# Designing a minibinder against a Heyndrickxia DUF2019 protein

A tryptophan, flanked by other aromatic side chains, marked the binding site on this DUF2019 domain-containing protein from Heyndrickxia. Nearby lay an aliphatic patch bordered by glutamates.

Target sequence: MDIQKYINEYIDSCILHGCATEEGNDKLINKSYKKIITNYNNLKRLDDIGLKALVKLLDHSNLSVQLWSASHLLSFNENLSKNKLEKLLLETGIVSLNAEITLEEWGNNQLRF

Starting binder, 89 residues: MPKKLSKKLIEKTAKVIVELLIKRAEKNPEYKKKYKELIKKGGKEAEKEIVKDAPAFISQKIEIAEESLKKIGKLALKLLKEEWKKRLQ

Structure prediction before any mutation:
Amino acid sequence: MDIQKYINEYIDSCILHGCATEEGNDKLINKSYKKIITNYNNLKRLDDIGLKALVKLLDHSNLSVQLWSASHLLSFNENLSKNKLEKLLLETGIVSLNAEITLEEWGNNQLRF
Amino acid sequence: MPKKLSKKLIEKTAKVIVELLIKRAEKNPEYKKKYKELIKKGGKEAEKEIVKDAPAFISQKIEIAEESLKKIGKLALKLLKEEWKKRLQ
């Protein structure tokens, strides 16, 4: 088991996804998205240890990392996740838009992670 | 089921798309040429093309209804034309 590998790949893929989205690189967006999901599932499988790792990522300096970790934590720690997503609404651009969509769809019970 | 976005989200999405495209055009001549041609072409084809990127960064969490994508595309093209005159003309 290599939890640090999963954490590092999750972080790297979130950062790449943010950059790729800004650049309009659809192939890289999709590739990084798949890596985010794969590593999220690997962390989720480690239960408490993996979820605690995601909680620490809420304070990462990169906004895309914050957005993805907050989104993935919604079903496990709703209050913590919503508080972080609400702070991300204060940002601009894609991060703010995604935070708003995530909060709205979560409130409508239409998200799956 | 594809999600109909609220009026507020349609407007925010269109504005985010326009800012993204303008920033790309400012940094990359190939994008500038592409979006200038898109503005010149206009119409429903241009509206569809401009929202092509929206599903990639938004729909990875949700599938957006075609009705909402059409509204986003129409508004985004209008706003793109206006912002282009201010910043790139």

All structures and binding effects described here were computed, and none was tested at the bench.

The binder's first helix ran along the target's Leu97, while its fourth helix reached that tryptophan, Trp68. Each mutant was made from, and compared with, the best binder so far, called the parent sequence.

## L20A/R24K

In the binder's first helix, Leu20 rested on the target's Glu22 and Ile94, while Arg24 lay against target Glu23 and hydrogen-bonded to the backbone of Thr21 and Glu22. Predicted affinity for L20A/R24K declined from that of the parent sequence.

Ala20 made no lasting contact, and Lys24 bonded to the target's Glu23 backbone instead, which binder Tyr31 released. Lost nonpolar bulk and lysine's narrower hydrogen-bonding reach could both have contributed.

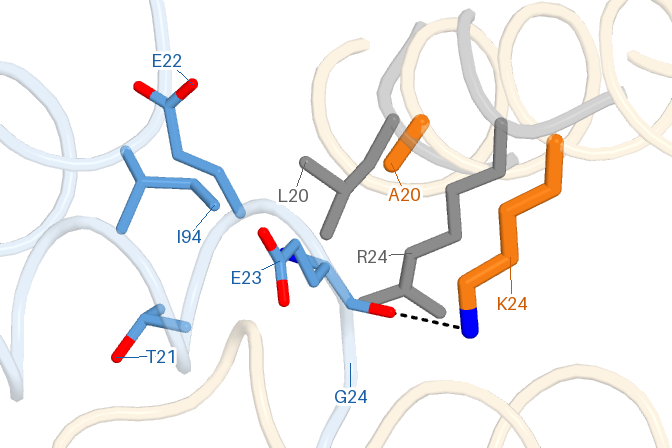
L20A/R24K near target Thr21, Glu22, Glu23 and Ile94, with old side chains gray, new ones orange and target residues blue. Here and below, any dashes link polar atoms that lie close in one sampled model; only those that persist from model to model count as bonds in the text.

## T13I/Q60F

Binder Thr13, in the first helix, touched the target's Leu97. Gln60, in the fourth, hydrogen-bonded to target His17 and Asn30 and met Tyr33 through packing and a backbone bond. The modeled effect of T13I/Q60F on binding was neutral.

Ile13 kept the same partner, while Phe60 moved onto the target's Trp68, Ser71, Thr102 and Phe113. New packing may have offset the lost hydrogen bonds. The parent sequence stayed.

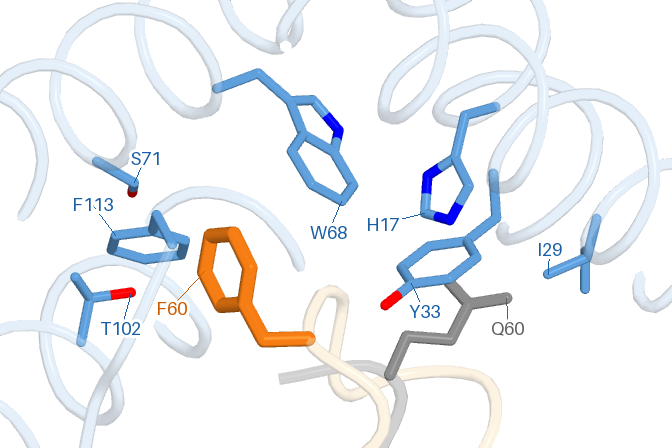
Q60F with target His17, Tyr33, Trp68 and Phe113.

## D53N/K61Q

Asp53, in the binder's third helix, sat near the like-charged target Asp26. Lys61, in the fourth, lay on target Trp68 and hydrogen-bonded to Ser71 and Thr102. D53N/K61Q appeared beneficial to predicted binding and became the parent sequence.

Asn53 had no persistent partner, and Gln61 rested on the target's Trp68 and Phe113. Relief of charge repulsion and removal of a charge from an aromatic surface were both plausible reasons, but neither change was tested alone.

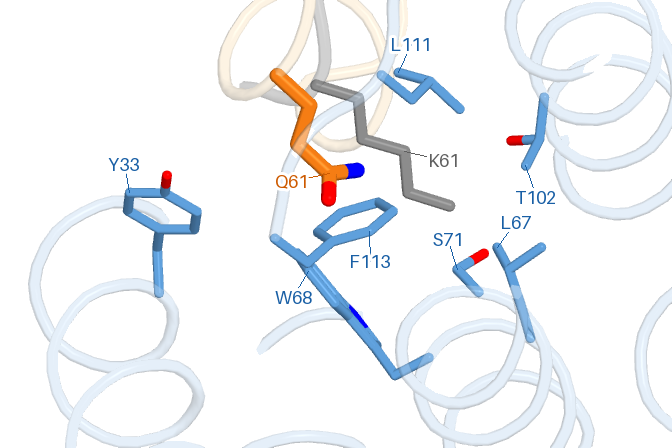
K61Q with target Trp68, Ser71, Thr102 and Phe113.

## V16R/Q60K

Val16, in the binder's first helix, nestled against the target's Gly93, Ile94 and Leu97, while Gln60 held its bonds to target His17, Asn30 and Tyr33. One would expect the V16R/Q60K mutant to bind far more weakly than the parent sequence.

The model found no reliable placement for this binder, so new contacts could not be read. Long, charged side chains may have suited neither the aliphatic patch nor the aromatic one.

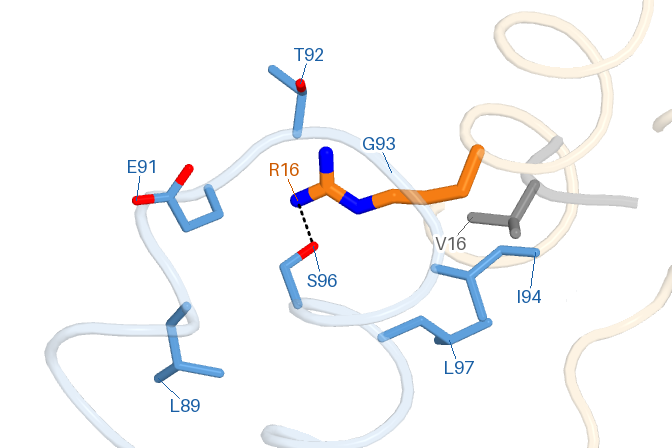
V16R with target Gly93, Ile94 and Leu97.

## V16I/R24Y

Binder Val16 covered the target's aliphatic patch, and Arg24 gripped the backbone of target Thr21 and Glu22. V16I/R24Y greatly weakened predicted binding.

Ile16 kept the target's Gly93 and Leu97 but lost Ile94. Tyr24 bonded to the backbone of target Thr21 and Gly24, while binder Leu20 and Tyr31 lost their holds on target Glu22 and Glu23. Crowding at position 16 or the loss of a positive charge beside these glutamates could have been responsible.

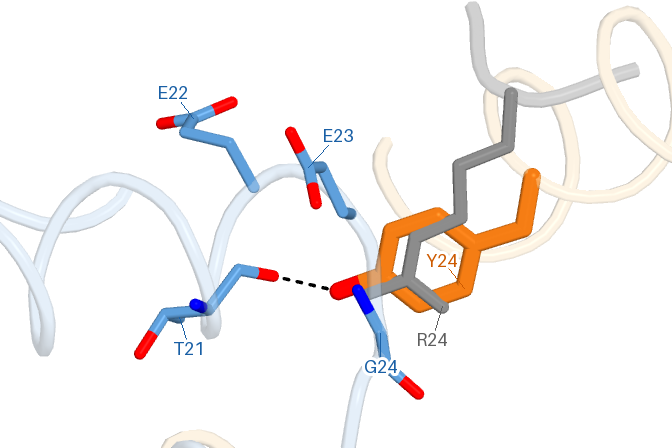
R24Y with target Thr21, Glu22, Glu23 and Gly24.

## K3I/L20R

Lys3, in the binder's opening loop, formed salt bridges with the target's Glu104 and Glu105, and Leu20 lay on target Glu22 and Ile94. Upon K3I/L20R, the complex was predicted to form far less readily.

Ile3 still touched target Glu105 but could not pair with its charge. Arg20 exchanged its packing for a hydrogen bond to the target's Thr21 backbone, which apparently did not make up for the combined losses.

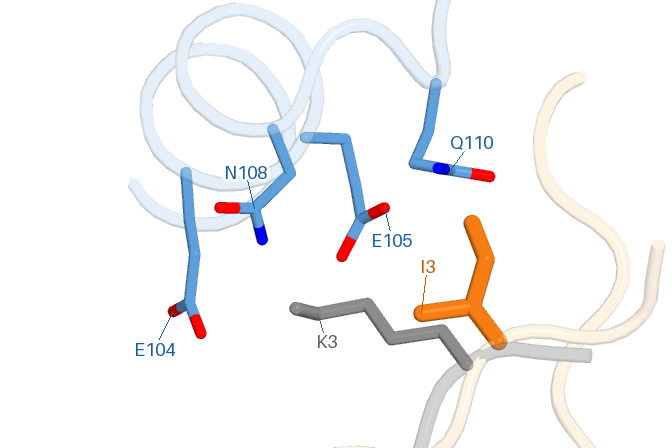
K3I with target Glu104 and Glu105.

## T13P

Thr13 met the target's Leu97 from within the binder's first helix. Computed affinity for T13P fell steeply from that of the parent sequence.

Pro13 still touched that leucine, but binder Lys3 lost target Glu104. Proline lacks the amide hydrogen that a helix needs, so it probably distorted this part of the binder.

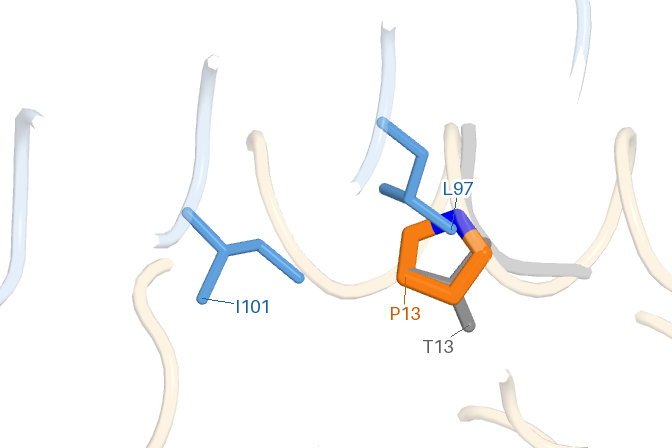
T13P with target Leu97 and Ile101.

## K12M/F57M

Lys12, in the binder's first helix, hydrogen-bonded to the target's Ser96, lay along Ser96 and Leu97, and formed a salt bridge with Glu100. Binder Phe57, in the fourth helix, touched target Asn98. The expected effect of K12M/F57M on binding was negative.

Met12 packed against target Leu97 and Glu100 without either polar interaction, while Met57 reached Leu67 and Trp68 as well as Asn98. Losing lysine's amino group may have outweighed the added packing, although the changes were not separated.

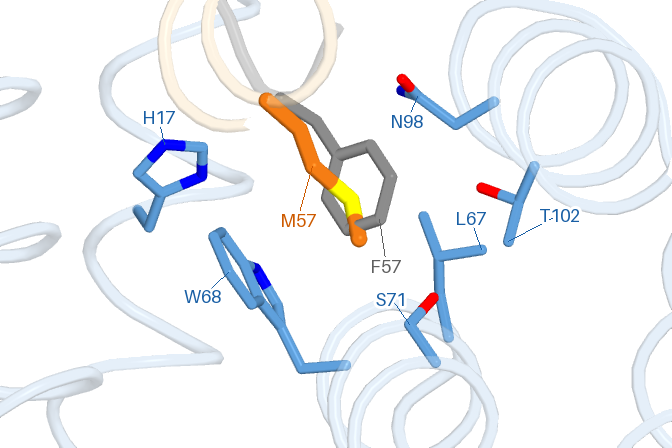
F57M with target Leu67, Trp68 and Asn98.

## K12R

Binder Lys12 linked the target's Ser96, Leu97 and Glu100. K12R appeared detrimental to modeled binding.

Arg12 preserved the hydrogen bond, the salt bridge and the leucine contact, giving up only the packing against target Ser96. The contacts explained little, but positive charge alone seemed insufficient, and lysine's slimmer tip may have fitted better.

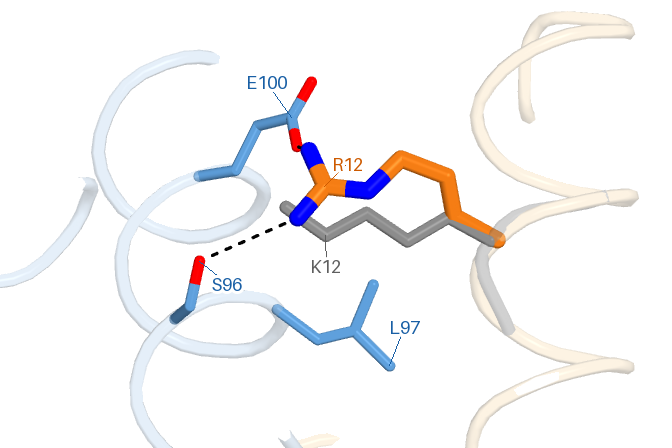
K12R with target Ser96, Leu97 and Glu100.

## Q60F

Binder Gln60 still bonded to the target's His17, Asn30 and Tyr33. One would expect the Q60F mutant to bind more weakly than the parent sequence.

The binder shifted as Phe60 settled on target Trp68, Ser71 and Phe113, and binder Arg24 and Tyr31 lost contact with target Glu23. A ring unable to hydrogen-bond seemed to draw the binder off its polar anchors. The earlier neutral result had included T13I and preceded D53N/K61Q, and either difference could have mattered.

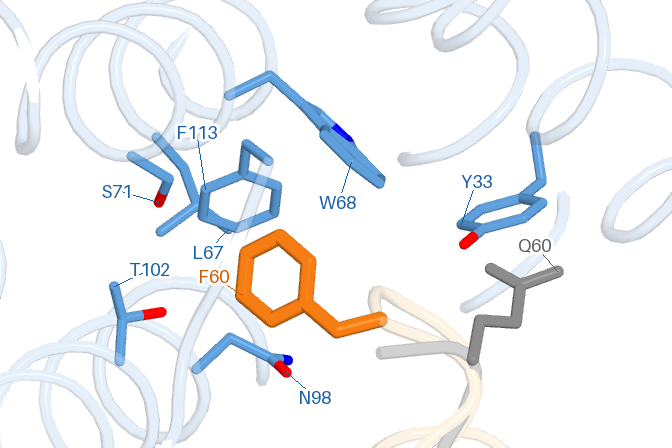
Q60F with target Tyr33, Trp68, Ser71 and Phe113.

## K12R/R24Q

Binder Lys12 paired with the target's Ser96 and Glu100, and Arg24 held the backbone of target Thr21 and Glu22. K12R/R24Q sharply weakened computed binding.

Arg12 retained its polar interactions, whereas Gln24 bonded only to the target's Glu23 backbone. Binder Lys3 also lost target Glu104. Since K12R alone had cost less in the same parent sequence, removing Arg24 from its acidic surroundings probably deepened the decline.

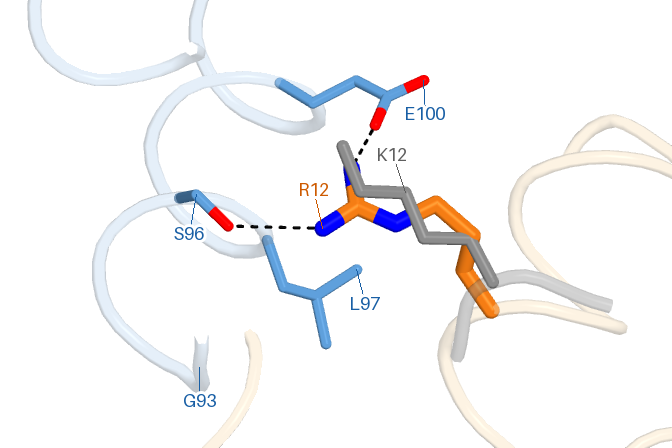
K12R with target Gly93, Ser96, Leu97 and Glu100.

## Q60H/Q61Y

In the binder's fourth helix, Gln60 bonded to the target's His17, Asn30 and Tyr33, and Gln61 lay on target Trp68 and Phe113. Upon Q60H/Q61Y, the complex was predicted to form more readily, and this mutant became the parent sequence.

His60 kept the hydrogen bond to target His17 while packing against it, Tyr33 and Trp68. Tyr61 spanned the target's Tyr33, Trp68 and Phe113. Together the rings probably covered the aromatic patch more fully, with histidine preserving a polar anchor that phenylalanine could not.

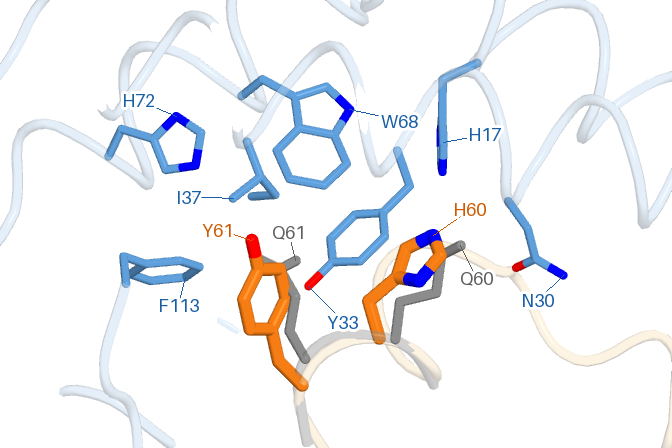
Q60H/Q61Y with target His17, Tyr33, Trp68 and Phe113.

## K32R

Lys32, in the binder's second helix, had no lasting contact with the target. Predicted affinity for K32R did not depart from that of the parent sequence, which was retained.

Arg32 likewise found no partner, as suited a charge-preserving change away from the interface.

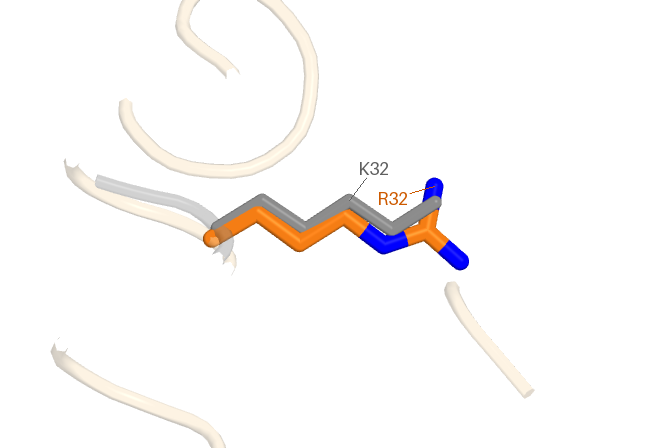
K32R, with no target residue near enough to draw.

## R24Y/Y61H

Binder Arg24 held the backbone of the target's Thr21 and Glu22, while Tyr61 covered target Tyr33, Trp68 and Phe113. The modeled effect of R24Y/Y61H on binding was strongly negative.

The binder moved, and Tyr24 again bonded to target Thr21 and Gly24 as binder Leu20 and Tyr31 lost target Glu22 and Glu23. The smaller His61 touched only the target's Trp68 and Asn98. Both ends of the interface had probably loosened.

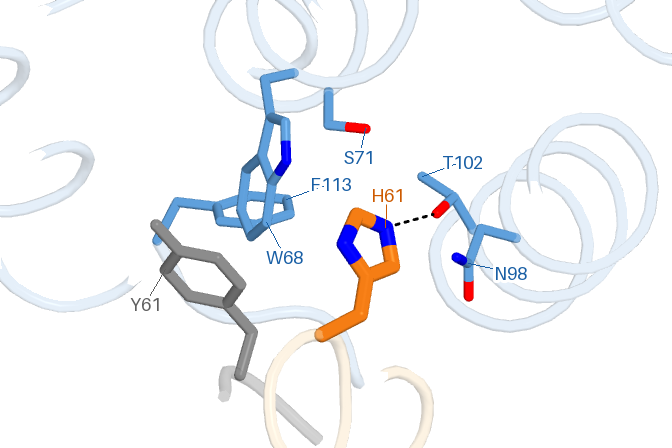
Y61H with target Trp68, Asn98 and Phe113, the old binder laid onto the new pose.

## F57Y/H60S

Binder Phe57 now packed against the target's Leu67, Trp68 and Asn98, and His60 engaged target His17, Tyr33 and Trp68. F57Y/H60S appeared highly detrimental to predicted binding.

Tyr57 merely grazed target Asn98, and Ser60 kept only Tyr33, through packing and a backbone bond. The added hydroxyl may not have fitted at position 57, and serine was probably too short to replace histidine.

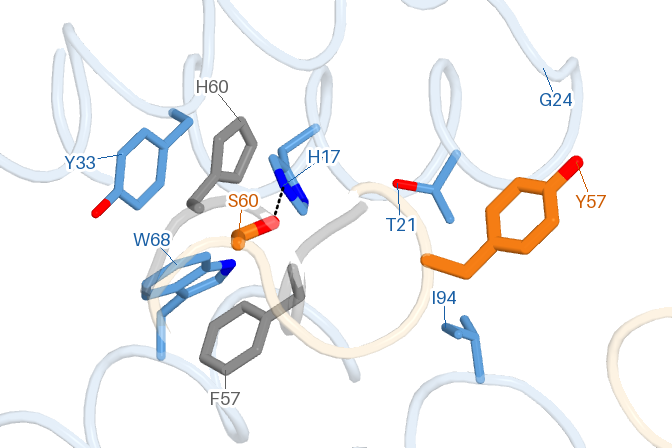
F57Y/H60S with target His17, Tyr33 and Trp68, the old binder laid onto the new pose.

## A54M

Ala54, in the loop before the binder's fourth helix, made no persistent target contact. One would expect the A54M mutant to bind more tightly than the parent sequence, which it replaced.

Met54 had no steady target partner either, but binder Phe57 gained target Phe113 and binder Ile62 gained target Ile101, while binder Ile58 left target Asn98. The benefit was presumably indirect, perhaps through better seating of the fourth helix.

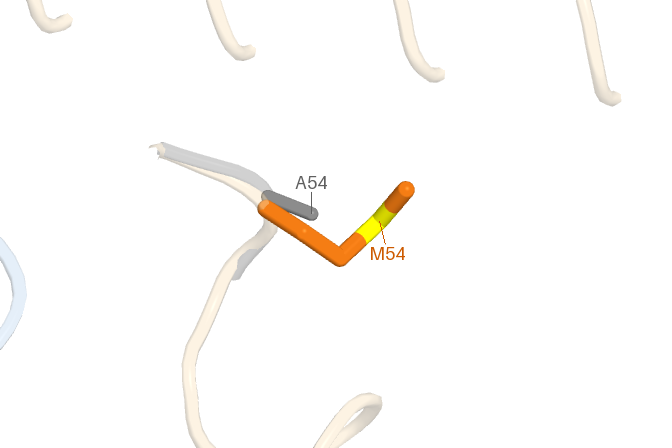
A54M, with no target residue close enough to show.

## Y31L/Y61F

Tyr31, in the binder's second helix, hydrogen-bonded to the target's Glu23 backbone, and Tyr61 lay across target Tyr33, Trp68 and Phe113. Y31L/Y61F weakened predicted binding.

Leu31 only brushed target Glu23, Phe61 lost target Tyr33, and binder Phe57 slipped off target Phe113. Each change removed a hydroxyl, and either could have accounted for the decline.

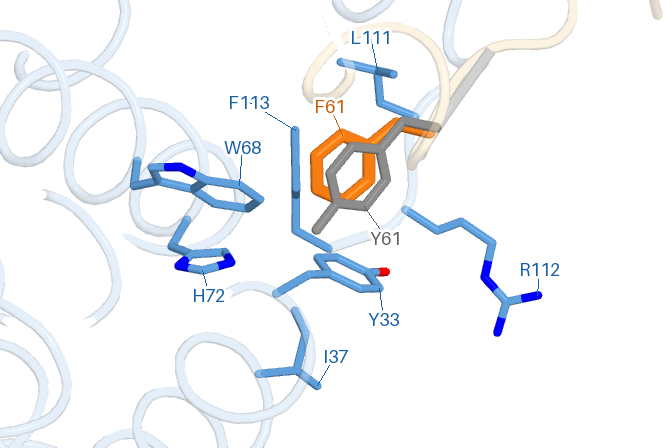
Y61F with target Tyr33, Trp68 and Phe113.

## What the target wanted

The best design carried D53N/A54M/Q60H/K61Y relative to the start. Its predicted binding was far better, and its interface was modeled with confidence.

Final sequence: MPKKLSKKLIEKTAKVIVELLIKRAEKNPEYKKKYKELIKKGGKEAEKEIVKNMPAFISHYIEIAEESLKKIGKLALKLLKEEWKKRLQ

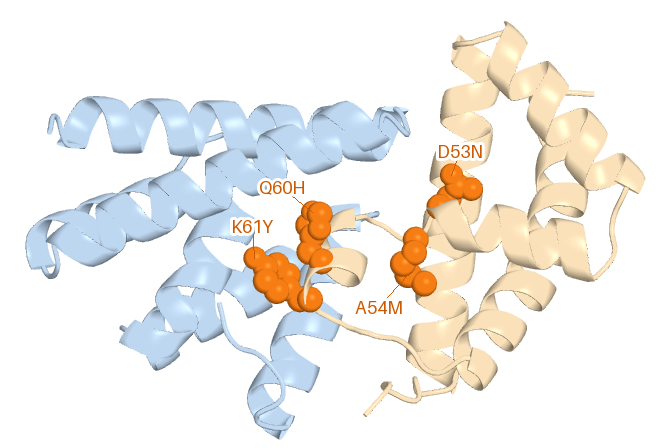
The final complex, with the target pale blue, the binder pale orange and side chains differing from the start as orange spheres.

The predictions favored rings around the target's Trp68: binder Phe57 reaching toward Leu67 and Phe113, Tyr61 spanning Tyr33 and Phe113, and His60 combining packing with a hydrogen bond to His17. Just before that helix, they favored neutral Asn53 near target Asp26 and the bulkier Met54.

On the target's aliphatic patch, the best models kept binder Val16 and Leu20 against Ile94, and Thr13 and Ile58 against Leu97. The acidic border suited binder Lys3 at Glu104 and Glu105, Lys12 at Glu100, and Arg24 and Tyr31 bonding to the backbone from Thr21 to Glu23.

The predictions argued most directly against proline at binder position 13, arginine at 12 and phenylalanine at 60. Evidence from paired changes, which was less decisive, also discouraged replacing Arg24, putting charges on the aliphatic patch, stripping them from positions 3 and 12, or shrinking the rings at 60 and 61.